# Tuning an antibody Fv against a bacterial glutaredoxin-like protein

The surface this Fv covers on its target, a bacterial glutaredoxin-like protein, is mostly loops, with contributions from helices and strands. It includes a lysine beside a tryptophan, and a pocket lined largely by leucines, cysteines and small residues.

Target sequence: MKPIALFTLPNCKWCKEVIFYLKSKNLKYNLIDLSKNKQALIDCQKHCSGAPVLLIGNKWICGFDKNKINKELGIK

Starting Fv: VH: EVKLLESGGGLVQPGGSLKLSCAASGFTFSDSLMNWVRQAPGKGLEWIGEISDDGKHKNYTPSLKDKFIISRDNAKNTLYLQMIKVRSEDTALYYCVREGVKNPADVSWGQGTLVTVSA VL: QAVVTQESALTTSPGETVTLTCRSSTGAVTESHFANWVQEKPDHLFTGLIGGASRRAPGVPARFSGSLIGDKAALTITGAQTEDEAIYFCALELFLGEVFGGGTKLTVL

Backbone model:
Amino acid sequence: MKPIALFTLPNCKWCKEVIFYLKSKNLKYNLIDLSKNKQALIDCQKHCSGAPVLLIGNKWICGFDKNKINKELGIK
Amino acid sequence: EVKLLESGGGLVQPGGSLKLSCAASGFTFSDSLMNWVRQAPGKGLEWIGEISDDGKHKNYTPSLKDKFIISRDNAKNTLYLQMIKVRSEDTALYYCVREGVKNPADVSWGQGTLVTVSA
Amino acid sequence: QAVVTQESALTTSPGETVTLTCRSSTGAVTESHFANWVQEKPDHLFTGLIGGASRRAPGVPARFSGSLIGDKAALTITGAQTEDEAIYFCALELFLGEVFGGGTKLTVL
């Protein structure tokens, strides 16, 4: 199973949707709060313009892109 | 039914201060991310800033962060906007905006309160 | 600092399909921008239509749909009605806030 990192911000209104989706699929993930990790925020900004951000294996996924998430995890 | 009622607008001199209020009802205020947005006469919308449900995290449009202070009182179901050293370009309708908890697309707007900055 | 650009004005007729677009100065509009669409009717009446690029707010008629087309966010009105005459604003979410476009005045004749 590919590792899942989920990058969030305290005011991220769409982050709860991603968390709910991952939990509904019984997927384990590491939650990183970007307000507490300046280097992680810088890294996310290199790849995406806003939260949430996912890193699944080596693939950066910006926002709640269910199709890309499912593809990387082999979910139909 | 979600209701947002802005108040505290009026005439203010340049360099003055003004504190706007937004009375909220019809939802659990303490669970909601809240925003302030303004519209100058004949102009489009400008996002001023946001405040987290518990009041601990605030973000502002960078050019406005020294001009405005957003706060909230969850016991009173009230959102505030403190305006500091106002200028003529701050003349606008000021709107309180609530974002849905379960569905962030479920966004509610107040009627606005008019602030006029005039010498 | 991102600038969000919309058509200044569009004209359509009842029953026609019209598409409004929303472009960012910093590059393509993607799912991470969570494009929002807001309708302004006379007396400064604001109604949220779409959030997260494509999700309709509760109670919004099905003729309104949001999507990403090429590098832009789009609001499509399929079968425009005379009451759809309004100003439509898009907003893009960034890590540290939101930026509104200038608005599109839609005229339905």

All structures here, and all calls on whether a mutation helps or hurts, are computed rather than measured. Numbering runs sequentially along each chain, with no antibody scheme. Binder residues carry VH or VL, and unprefixed residues belong to the target. Each step mutates the template, meaning the best design so far.

## Step 1: VL Glu31Asn

VL Glu31, in CDR-L1, only grazes Cys62 and Asp65. Predicted engagement of the target is essentially unchanged by the mutation, so the template stays. Asparagine brushes the same pair plus Gly63, suggesting that the negative charge near Asp65 matters little.

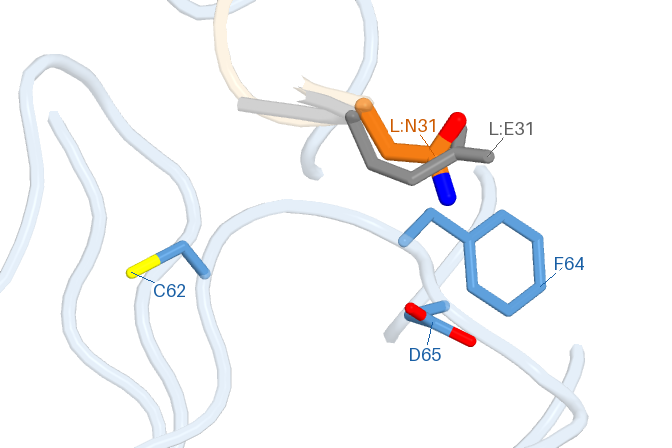
VL Glu31Asn near Cys62, Phe64 and Asp65, with the old side chain gray, the new one orange and target residues blue. Here and below, any dashes link polar atoms that lie close in one sampled model; the discussion ignores those that don't recur across predictions.

## Step 2: VL Leu94Asp

VL Leu94, in CDR-L3, lightly touches Ser49 and Gly50. The computed verdict is neutral for binding, and leucine stays. Aspartate makes equally faint contact, so there is probably little to lose. Nearby, VL Phe34 gains Ala51 while VL Phe95 loses Cys48.

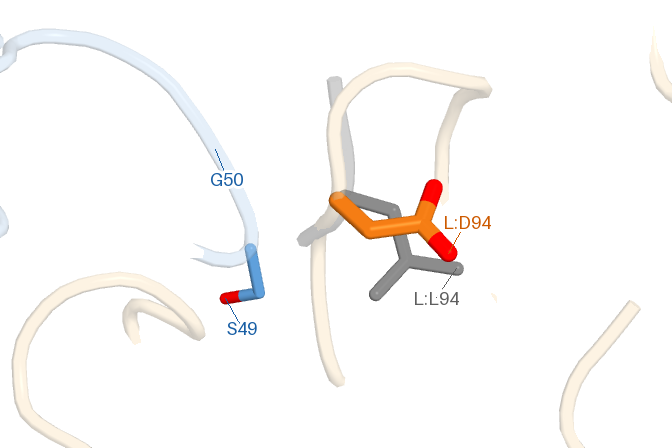
VL Leu94Asp beside Ser49 and Gly50.

## Step 3: VH Lys102Asn + VL Ser32Leu + VL Leu94Asn

VH Lys102 in CDR-H3 grazes Glu17, and VL Leu94 skims Ser49 and Gly50. VL Ser32 in CDR-L1 hydrogen-bonds to Ser49 and rests against Cys62. With all three mutations in place, predicted binding is about the same, and none is kept.

The pose shifts. VL Leu32 lies against Gly50, Cys62 and Gly63, while the asparagines contribute little contact. VH His57 loses its backbone hydrogen bond to Asn11, and VH Pro104 leaves Lys13 and Trp14. Gains and losses plausibly cancel.

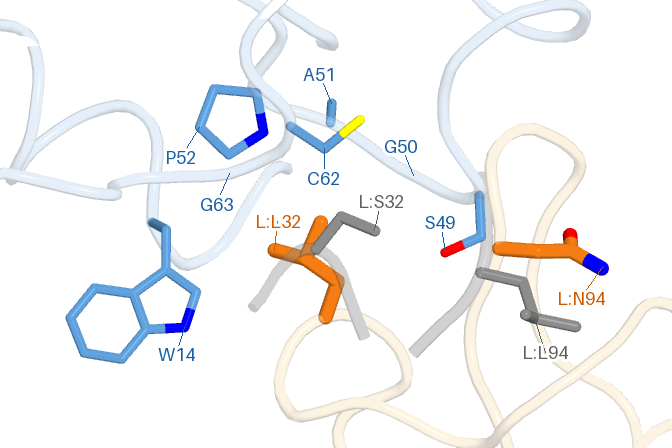
VL Ser32Leu and VL Leu94Asn with Trp14, Ser49, Gly50, Cys62 and Gly63.

## Step 4: VH Pro104Thr + VL Ser32Met + VL Gly52Glu

VH Pro104 in CDR-H3 sits against Lys13 and Trp14, VL Ser32 meets Ser49 and Cys62, and VL Gly52 in CDR-L2 just reaches Trp14. Modelled engagement wanes, so the template stands. No reliable pose emerges. A glutamate might crowd Trp14 where glycine fits, but the three effects cannot be separated.

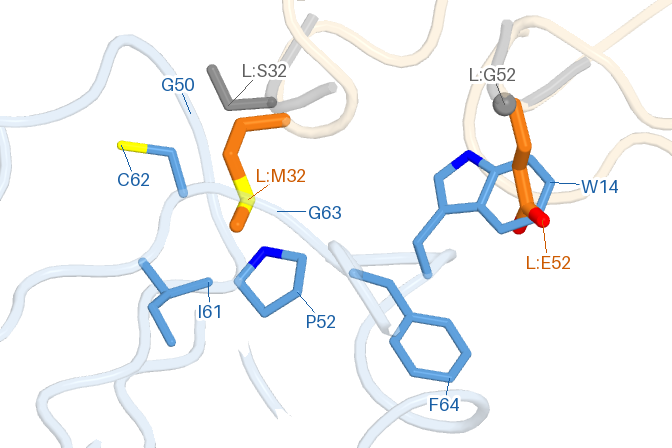
VL Ser32Met and VL Gly52Glu overlaid on the template's pose, near Trp14, Gly50 and Cys62.

## Step 5: VL Glu98Leu

VL Glu98 in CDR-L3 forms a salt bridge with Lys13. The mutation is predicted to be neutral and is set aside. Leucine makes no lasting contact, and VL Ser32 loses its bond to Ser49. Lys13 still pairs with VH Glu99 and VL Glu93, which may make this bridge dispensable.

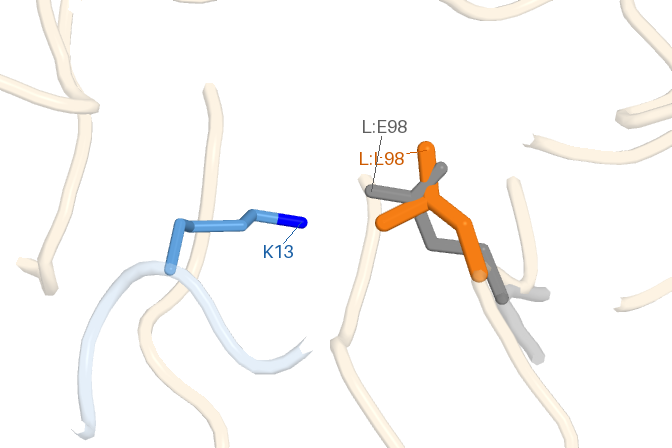
VL Glu98Leu next to Lys13.

## Step 6: VH His57Asn + VL Glu31Leu + VL Phe95Tyr

VH His57 in CDR-H2 contacts Pro10 and Asn11, and VL Glu31 grazes Cys62 and Asp65. VL Phe95 in CDR-L3 fills the pocket formed by Leu9, Leu34, Leu41, Cys44, Gln45, Cys48 through Ala51, and Val53. Expected binding roughly matches the template, which stays.

VH Asn57 keeps only Pro10, while VL Leu31 gains a backbone hydrogen bond to Trp14. VL Tyr95 retains most pocket contacts and hydrogen-bonds to the backbone of Cys44 and Cys48. Another aromatic ring thus seems tolerated, at least in this company.

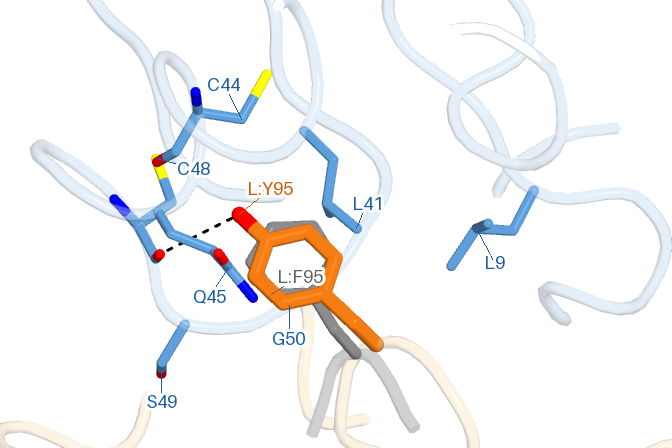
VL Phe95Tyr among Leu9, Leu41, Cys44, Gln45 and Cys48.

## Step 7: VL Glu93Arg

VL Glu93 in CDR-L3 lies against Lys13 and forms a salt bridge with it. Predicted engagement intensifies greatly, and this variant becomes the template.

Arginine still touches Lys13 despite the like charge. VL Glu31 gains a backbone hydrogen bond to Trp14, VL Phe34 reaches Lys13, and VL Ser32 trades its Ser49 bond for contact with Gly50. VH Pro104 loses Lys13 and Trp14. Perhaps a third acid around one lysine is surplus and CDR-L1 settles better without it, but the contacts do not explain so large a gain.

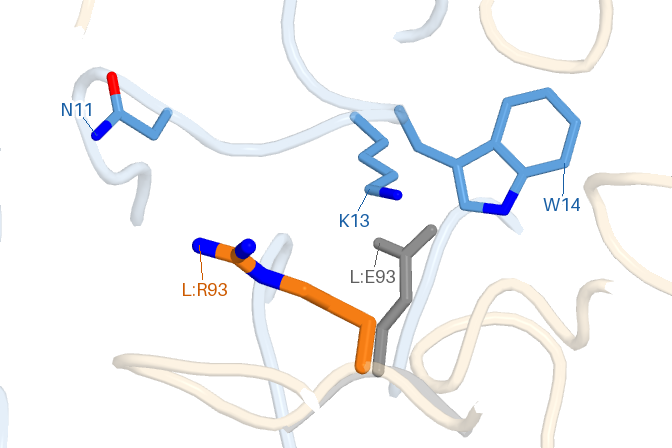
VL Glu93Arg with Asn11, Lys13 and Trp14.

## Step 8: VH Leu33Asn + VH Glu99Val + VL Gly52Pro

VH Leu33 in CDR-H1 rests on Asn11, VH Glu99 in CDR-H3 forms a salt bridge with Lys13, and VL Gly52 grazes Trp14. The computed verdict is strongly destabilizing, and the set is dropped. The complex cannot be modelled with confidence. Removing another acid from Lys13 is one suspect, though either accompanying mutation could be responsible.

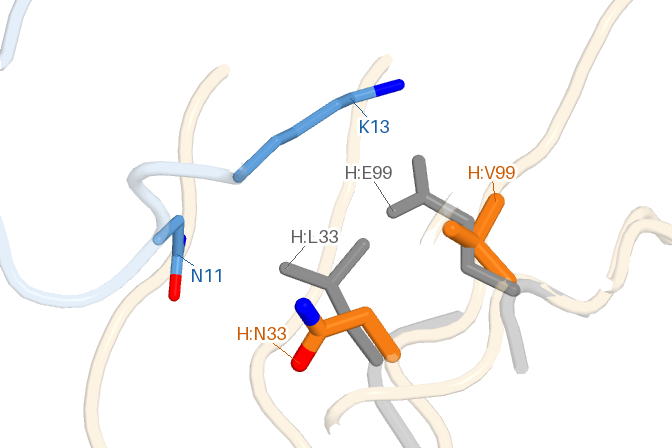
VH Leu33Asn and VH Glu99Val overlaid on the template's pose, beside Asn11 and Lys13.

## Step 9: VL Ser32Pro

VL Ser32 now sits against Gly50. With proline in place, predicted binding is weaker, so serine stays. Proline adds contact with Cys62 and Gly63, and VL His33 gains a hydrogen bond to Ser49, so the contacts do not account for the loss. Proline's rigid backbone may strain the loop.

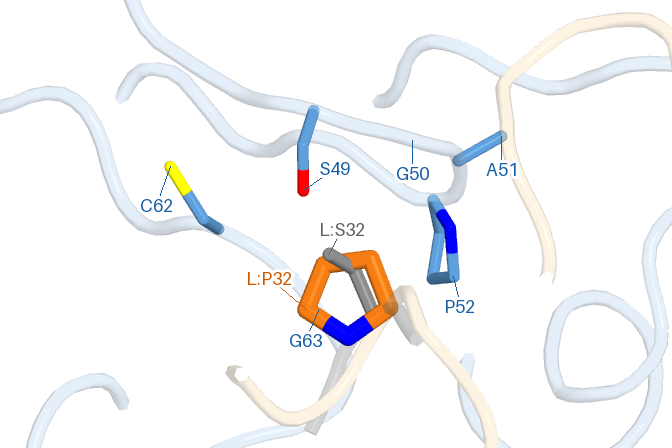
VL Ser32Pro near Ser49, Gly50, Cys62 and Gly63.

## Step 10: VL Leu94Phe

VL Leu94 still only skims Ser49 and Gly50. Modelled engagement strengthens, and the mutation joins the template. Phenylalanine packs against Ser49. Its larger, flat side chain probably spans a gap that leucine, aspartate and asparagine leave open.

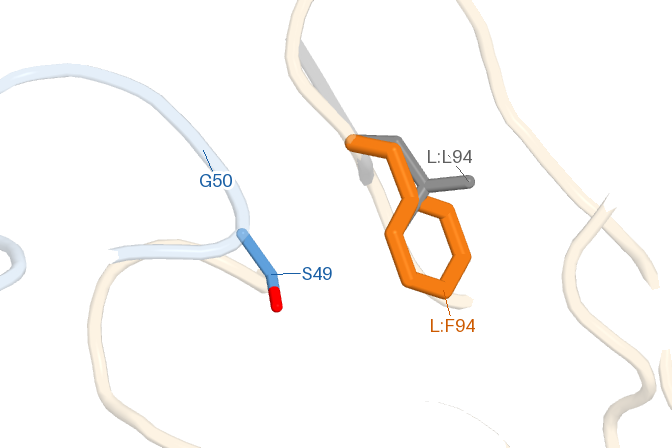
VL Leu94Phe beside Ser49 and Gly50.

## Step 11: VL Phe95Leu

VL Phe95 occupies the pocket and shares a backbone-to-backbone hydrogen bond with Ser49. The mutation is predicted to destabilize binding and is not kept. Leucine preserves that bond but loses Leu34, Cys44, Cys48 and Val53. VL Leu96 also leaves Leu9, and the VL Glu98 salt bridge breaks. Hydrophobicity apparently cannot replace the ring's reach.

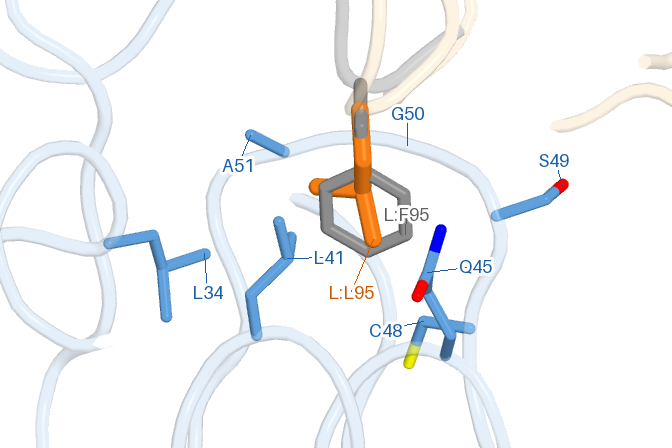
VL Phe95Leu among Leu34, Leu41, Gln45, Cys48 and Ser49.

## Step 12: VL Glu31Thr

VL Glu31 now touches Phe64 and makes a backbone hydrogen bond to Trp14. With threonine, expected binding is about the same, and the template holds. The Trp14 bond survives and another forms to the Phe64 backbone, while VL Thr26 gains Ser49 and VL Arg93 leaves Lys13. A position that works mainly through its backbone would plausibly accept varied side chains.

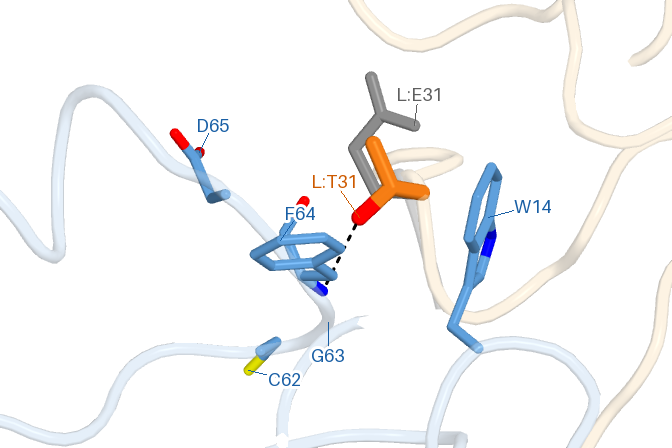
VL Glu31Thr with Trp14 and Cys62 through Asp65.

## Step 13: VL Phe95Gln

The VL Phe95 ring contacts the pocket's three leucines and Val53. With glutamine, predicted engagement falls sharply, so phenylalanine stays. There is no dependable pose to inspect, but burying a polar amide among those side chains is probably costly.

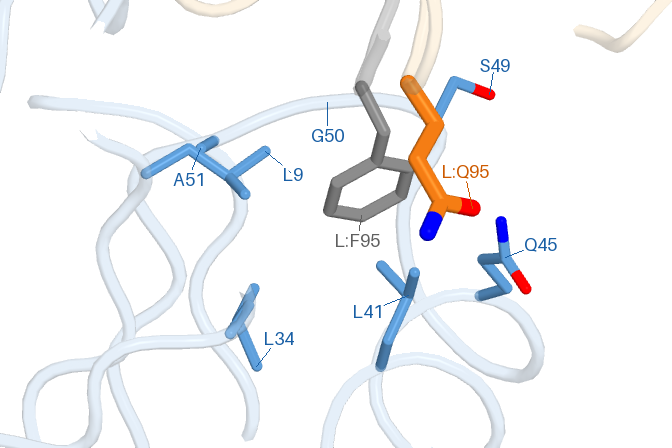
VL Phe95Gln overlaid on the template's pose, among Leu9, Leu34, Leu41 and Gln45.

## Step 14: VH Asn103Ala + VL His33Asn + VL Leu96Gly

VH Asn103 in CDR-H3 has no persistent target contact, VL His33 in CDR-L1 leans on Ser49, and VL Leu96 in CDR-L3 touches Leu9. The computed verdict is strongly stabilizing, and all three enter the template.

VL Asn33 hydrogen-bonds to Ser49, and VH Val101 gains contact with Lys16. Neither VH Ala103 nor VL Gly96 steadily touches the target. The new bond may help, or glycine may ease the turn beside VL Phe95, but no single mutation can take the credit.

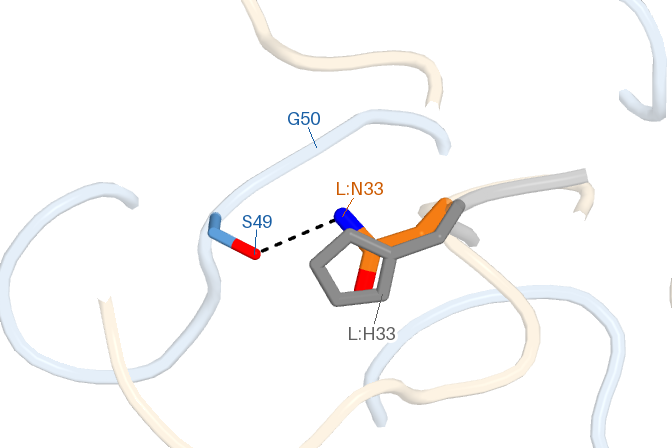
VL His33Asn beside Ser49 and Gly50.

## Step 15: VL Phe95Gly

VL Phe95 retains its pocket contacts and its backbone bond to Ser49. With glycine in place, predicted binding is far weaker, and the mutation is discarded. No convincing pose is found. Deleting the side chain presumably empties the pocket and loosens the loop.

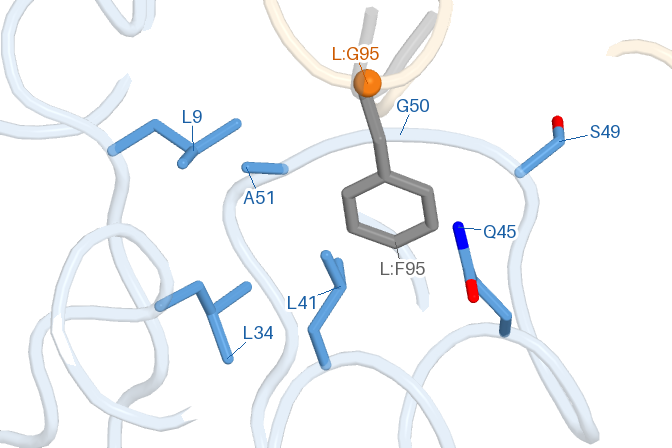
VL Phe95Gly overlaid on the template's pose, among Leu9, Leu34, Leu41 and Gln45.

## The resulting design

The best design carries VH Asn103Ala + VL His33Asn + VL Glu93Arg + VL Leu94Phe + VL Leu96Gly. It is predicted to bind far better than the starting Fv, with a confidently modelled interface.

Final Fv: VH: EVKLLESGGGLVQPGGSLKLSCAASGFTFSDSLMNWVRQAPGKGLEWIGEISDDGKHKNYTPSLKDKFIISRDNAKNTLYLQMIKVRSEDTALYYCVREGVKAPADVSWGQGTLVTVSA VL: QAVVTQESALTTSPGETVTLTCRSSTGAVTESNFANWVQEKPDHLFTGLIGGASRRAPGVPARFSGSLIGDKAALTITGAQTEDEAIYFCALRFFGGEVFGGGTKLTVL

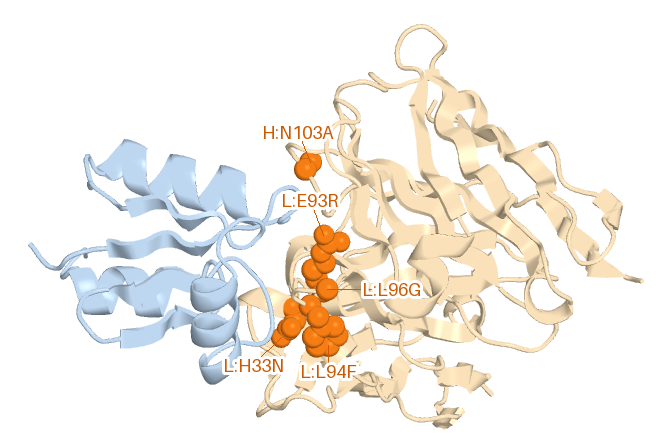
The final complex, with the target pale blue, the binder pale orange and side chains that differ from the start as orange spheres.

## What this target wants

Above all, the predictions favor an aromatic ring at VL 95, filling the leucine-lined pocket. At its rim, they favor phenylalanine at VL 94 against Ser49. Hydrogen-bonding VL Asn33 is favored as part of a set with the small VL Gly96 and VH Ala103.

Around Lys13, the models prefer arginine to glutamate at VL 93, with acidic VH Glu99 and VL Glu98 supplying the salt bridges. VL Phe34 and VL Arg55 cover Trp14, the latter also pairing with Glu17. VH Leu33, VH Glu50 and VH His57 hold Asn11. None of these last five is tested alone, whereas VL 31 accepts several side chains.

The predictions argue against smaller or nonaromatic residues at VL 95 and proline at VL 32. Replacing VL Gly52 also deserves caution, since both combinations that do so fare worse, though neither isolates it.